Designing a minibinder against an XRE family transcriptional regulator

The site on this XRE family transcriptional regulator poses a problem of mixed chemistry. Leucines and tyrosines lie among charged side chains and exposed loop backbone, so a binder has to cover greasy surface without stranding the polar groups beside it. All structures and binding effects described here are model predictions, and experiments might show otherwise.

The target sequence is: MESAALTPFGKEIKKRLIDINHTQAWLIEQVASVTGLYFDRSYMCKIQTGQLATPKIVQAIREILDLPEQAQDTTQPVQ

The starting minibinder, 66 residues long, is: QSLLELLLMEMREHKMLRIMYPHFLEIARRRGKEIAIRHLRNFARQFETPKAQELAEKFVEEIKAL

From the binder's first helix, Met16, Ile19 and Met20 gather around target Leu52, while His23 and Phe24 meet target Tyr38. From its second, His39, Asn42, Phe43, Arg45 and Gln46 together cover the target's Gly36 to Tyr38 loop, Tyr43 and Thr54. Each mutant is made from, and compared with, the best design so far, which I call the template.

The first mutant is Met16Leu/Ile27Leu, in the first helix, where Met16 rests on target Leu52 and Thr54 and Ile27 grazes target Tyr38. Introduce the pair and what you get is a steep decline in predicted binding. No reliable bound arrangement emerges, and the blame cannot be divided between the swaps.

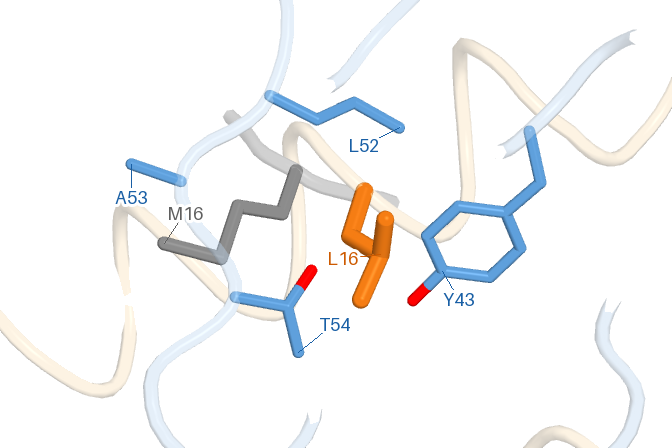
Met16Leu near target Tyr43, Leu52 and Thr54, with the old side chain gray, the new one orange and target residues blue. Here and below, any dashes link polar atoms that lie close in one sampled model; the text goes by what most predictions agree on, which may be fewer bonds.

Lys15Val/Gln46Arg changes both helices. Lys15 has no settled partner, whereas Gln46 lies against target Leu37 and Thr54 and hydrogen-bonds to target Tyr43. What happens to predicted binding is that it drops sharply, leaving the binder's placement uncertain. I suspect a charge sits poorly in the glutamine's niche, though the valine may contribute.

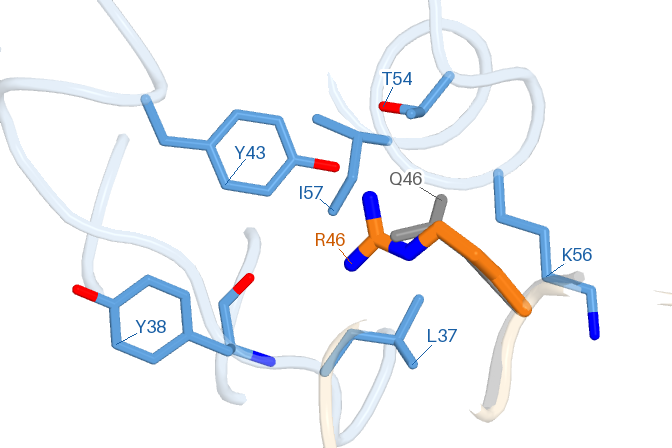
Gln46Arg, overlaid on the earlier design's pose, near target Leu37, Tyr43 and Thr54.

His23Phe replaces a ring that leans on target Tyr38 and hydrogen-bonds to it and to target Asp40. With this mutant, binding is expected to fall far below the template's. No dependable complex is found. Phenylalanine is aromatic but lacks the ring nitrogens, so the hydrogen bonds probably matter.

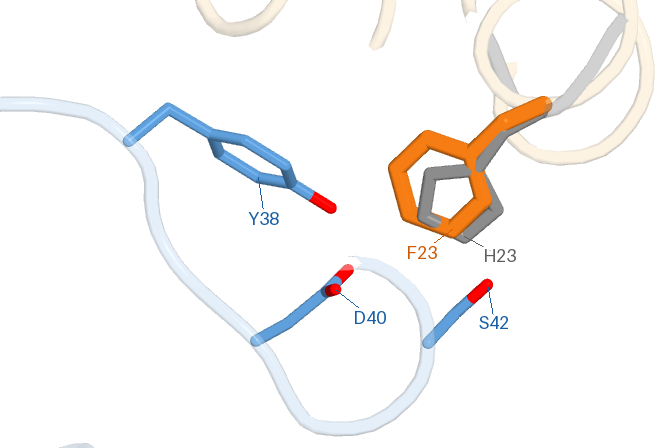
His23Phe, overlaid on the earlier design's pose, near target Tyr38, Asp40 and Ser42.

Lys15Ile alters only the unengaged first-helix lysine. Introduce it and you get essentially no shift in predicted binding, so the template stays. Isoleucine finds no lasting partner either, which may be why, although binder Met20 now reaches target Tyr38.

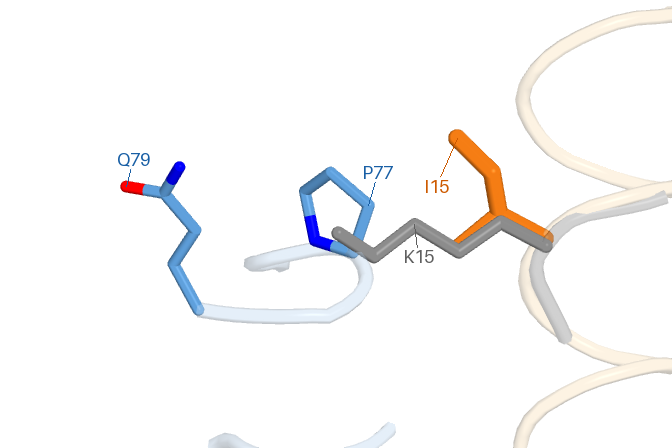
Lys15Ile with target Pro77 and Gln79.

Asn42Gln lengthens a second-helix amide that hydrogen-bonds to the backbone of target Gly36 and Tyr38 and sits against Leu37 and Tyr38. Predicted binding goes up greatly, and this becomes the template. Gln42 keeps the Gly36 bond, gives up the Tyr38 bond and lies along the loop from Gly36 to Tyr38, while binder His23 stops leaning on Tyr38. The extra methylene plausibly lets the side chain fit the loop better.

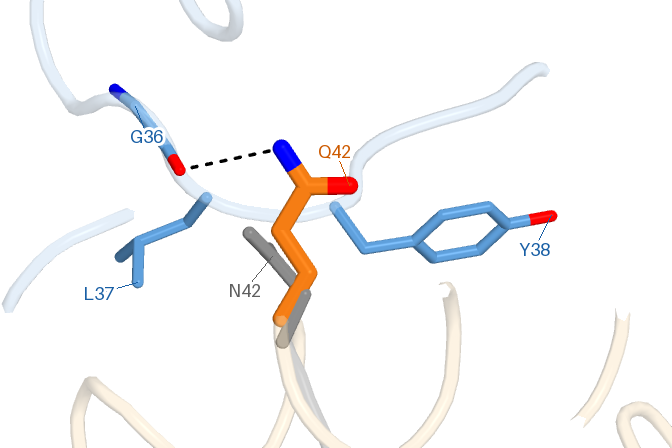
Asn42Gln beside target Gly36, Leu37 and Tyr38.

Phe47His changes a binder loop residue with no persistent hold on the target. Once this swap is made, binding is expected to decrease markedly, with no trustworthy docking. The old residue's contacts do not explain this.

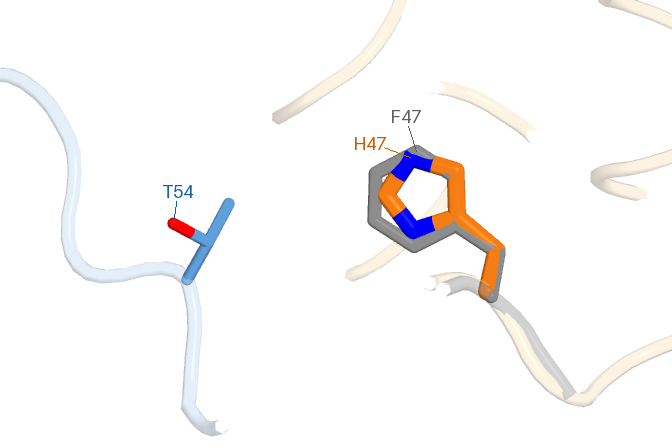
Phe47His, overlaid on the earlier design's pose, with target Thr54.

Gln46Trp puts an indole where glutamine meets target Leu37, Tyr43 and Thr54. Introduce it and you get a large decline in modelled binding. The binder cannot be placed reliably, perhaps because the ring is too bulky and cannot reproduce the hydrogen bond to Tyr43.

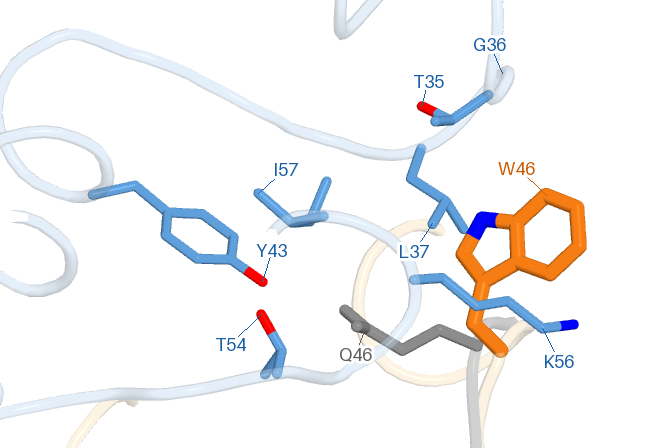
Gln46Trp, overlaid on the earlier design's pose, near target Leu37, Tyr43 and Thr54.

His23Ser/Phe47Trp shrinks the residue bonded to target Tyr38 and Asp40 and enlarges the unengaged loop ring. What happens to computed binding is that it goes far down. Ser23 only brushes target Ser42 and Lys46, while Trp47 settles on target Thr54 and binder Met20 on target Tyr38. The added packing seemingly cannot repay the lost hydrogen bonds, though tryptophan may carry its own cost.

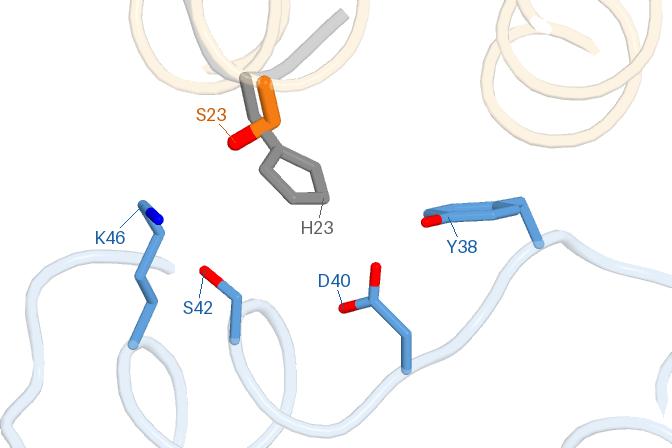
His23Ser near target Tyr38, Asp40, Ser42 and Lys46.

Phe24Thr removes a first-helix ring that rests against target Tyr38. For this mutant, binding is expected to be much weaker than the template's. No clear binding mode remains, and a small polar side chain probably cannot cover the tyrosine.

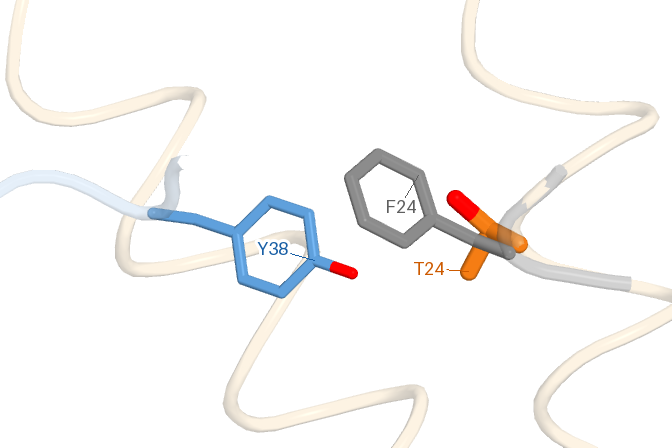
Phe24Thr, overlaid on the earlier design's pose, with target Tyr38.

Gln46Ile offers pure hydrocarbon in place of the amide that bonds to target Tyr43 and touches Leu37 and Thr54. Introduce it and the result is a heavy loss of predicted binding, with no secure placement. Since isoleucine is far smaller than tryptophan, bulk alone seems an insufficient explanation here; glutamine's reach and hydrogen bond likely count.

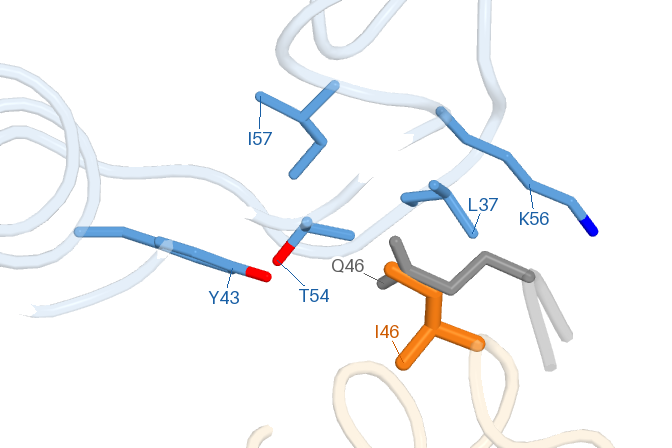
Gln46Ile near target Leu37, Tyr43 and Thr54.

Phe24Ile exchanges the ring against target Tyr38 for a branched hydrophobe. Predicted binding goes down steeply, and the complex is poorly defined. Taken with the threonine, this suggests a need for a broad aromatic face, although both replacements are also beta-branched, which helices tend to dislike.

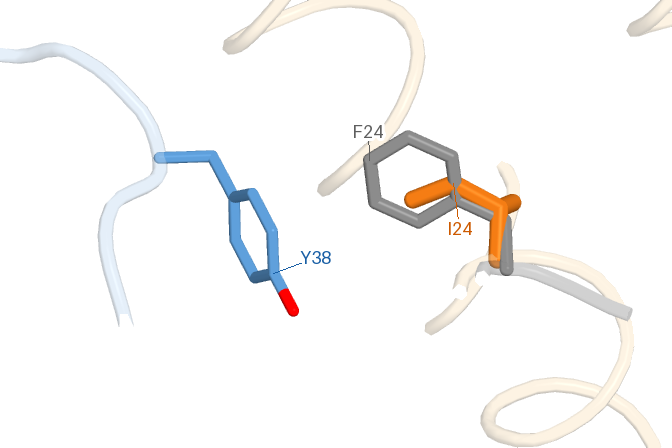
Phe24Ile with target Tyr38.

Lys15Arg/Glu48Asp conserves charge at a first-helix position and a loop position, neither steadily touching the target. Once both swaps are in, binding is expected to increase, and the pair joins the template. Arg15 just grazes target Gln79 and Asp48 remains unengaged, so the contacts explain little and neither swap can claim the credit.

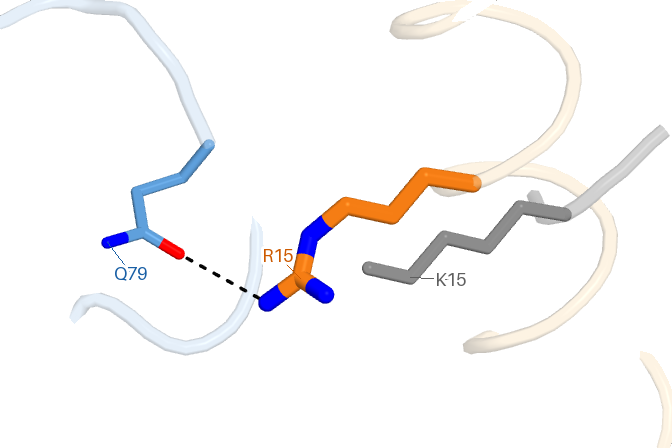
Lys15Arg with target Gln79.

Met16Asp puts a short acid where methionine lies on target Leu52 and Thr54. Introduce it and what you get is an improvement in predicted binding, making this the template. Asp16 keeps both neighbours, binder Arg15 now hydrogen-bonds to the backbone of target Gln51, and binder Met20 reaches target Tyr38, while binder Phe47 eases off target Thr54. The shorter side chain may let the helix seat more favorably.

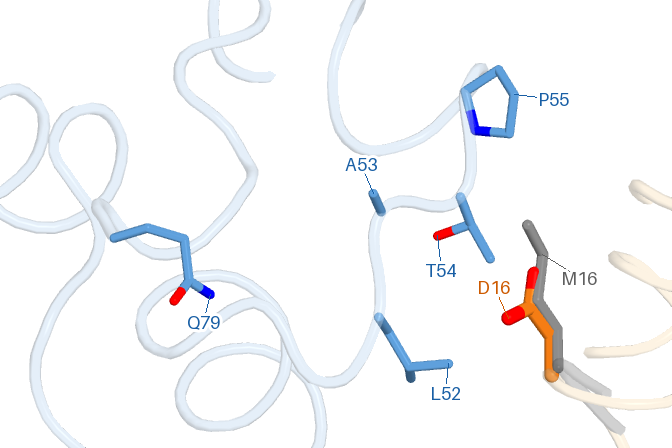
Met16Asp near target Leu52, Ala53 and Thr54.

Phe47Gln replaces the loop ring, which now only skims target Thr54. What happens to modelled binding is that it falls a long way. Gln47 holds nothing steadily, and although binder Gln46 gains a bond to the backbone of target Tyr38, binder Asp16, Met20 and Gln42 lose their packing against target Thr54, Tyr38 and Gly36 respectively. Together with the histidine result, this hints that phenylalanine braces the interface indirectly.

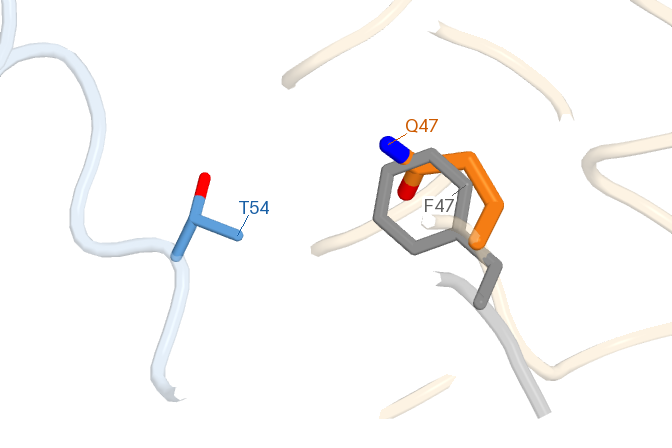
Phe47Gln with target Thr54.

Asp16Glu/Ile19Leu alters the first helix where Asp16 touches target Leu52 and Thr54, and Ile19 touches target Lys46 and Leu52. With this pair, binding is expected to decrease greatly relative to the template. Those contacts survive and Leu19 adds target Gln51, but binder Met20 leaves target Tyr38. The helix may be nudged out of place, though such modest changes hardly explain so large a loss.

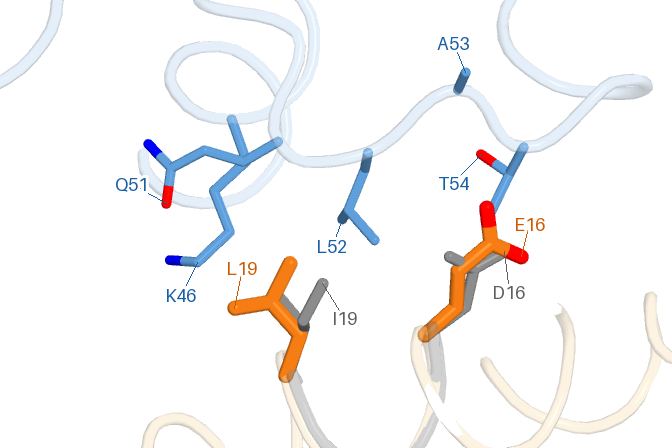
Asp16Glu/Ile19Leu near target Lys46, Gln51, Leu52 and Thr54.

Gln42Arg replaces the amide that lies along the target's Gly36 to Tyr38 loop and bonds to the Gly36 backbone. Introduce it and you get about the same predicted binding, so glutamine stays. Arg42 loses Gly36 but still rests on Leu37 and Tyr38, suggesting that a longer side chain than asparagine matters more here than the hydrogen bond.

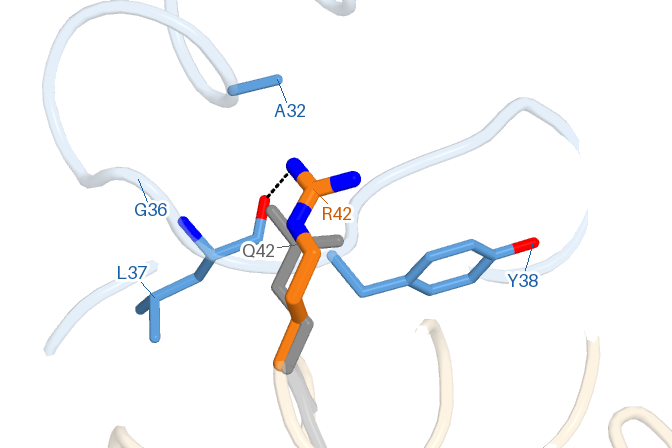
Gln42Arg beside target Gly36, Leu37 and Tyr38.

His23Thr/Gln46Thr shortens a polar residue on each helix. His23 bonds to target Tyr38 and Asp40 and now nestles against Asp40 and Ser42, while Gln46 bonds to target Tyr43 and touches Leu37 and Thr54. Predicted binding goes down severely, and no convincing complex emerges. Threonine is probably too short for either job, although the swaps are not separated here.

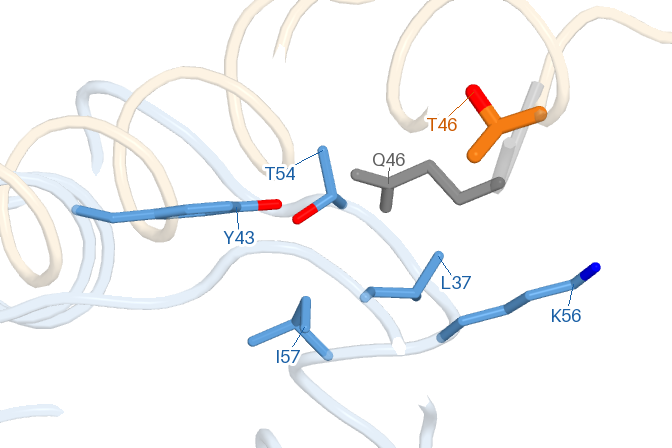
Gln46Thr, overlaid on the earlier design's pose, near target Leu37, Tyr43 and Thr54.

The best design overall is Lys15Arg/Met16Asp/Asn42Gln/Glu48Asp, which has a confidently modelled interface and is predicted to bind far better than the start.

Its sequence is: QSLLELLLMEMREHRDLRIMYPHFLEIARRRGKEIAIRHLRQFARQFDTPKAQELAEKFVEEIKAL

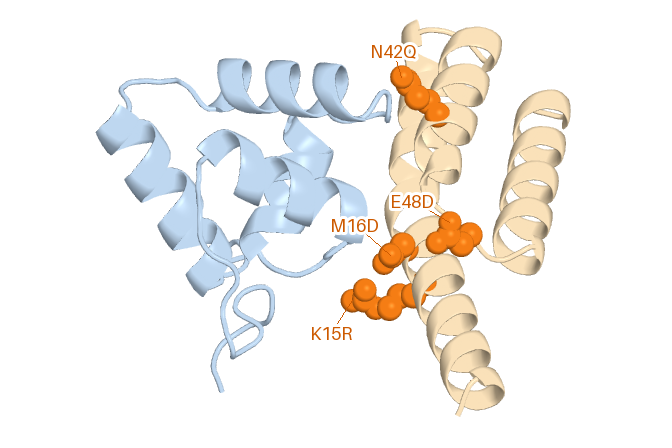
The final complex, with the target pale blue, the binder pale orange and the side chains that differ from the start as orange spheres.

For this target, the predictions favor hydrophobic cover combined with well-placed polar groups. Binder Ile19, Met20 and Phe43 cover the region of target Leu52 and Tyr43, while binder Phe24 and His39 meet target Tyr38, with an aromatic ring preferred at 24. Histidine at binder position 23 supplies hydrogen bonds to target Tyr38 and Asp40, and glutamine at 46 does the same for target Tyr43. Position 42 favors a long, flexible side chain, glutamine or arginine, along the target loop that binder Arg45 also holds. A short aspartate suits position 16, with the neighbouring Arg15 reaching the backbone of target Gln51.

The predictions argue against replacing binder His23 or Gln46, putting small branched residues at 24, or disturbing Phe47, however little it touches the target. They also counsel care with conservative-looking pairs of swaps in the first helix, since Met16Leu/Ile27Leu and Asp16Glu/Ile19Leu both carry a large computed cost.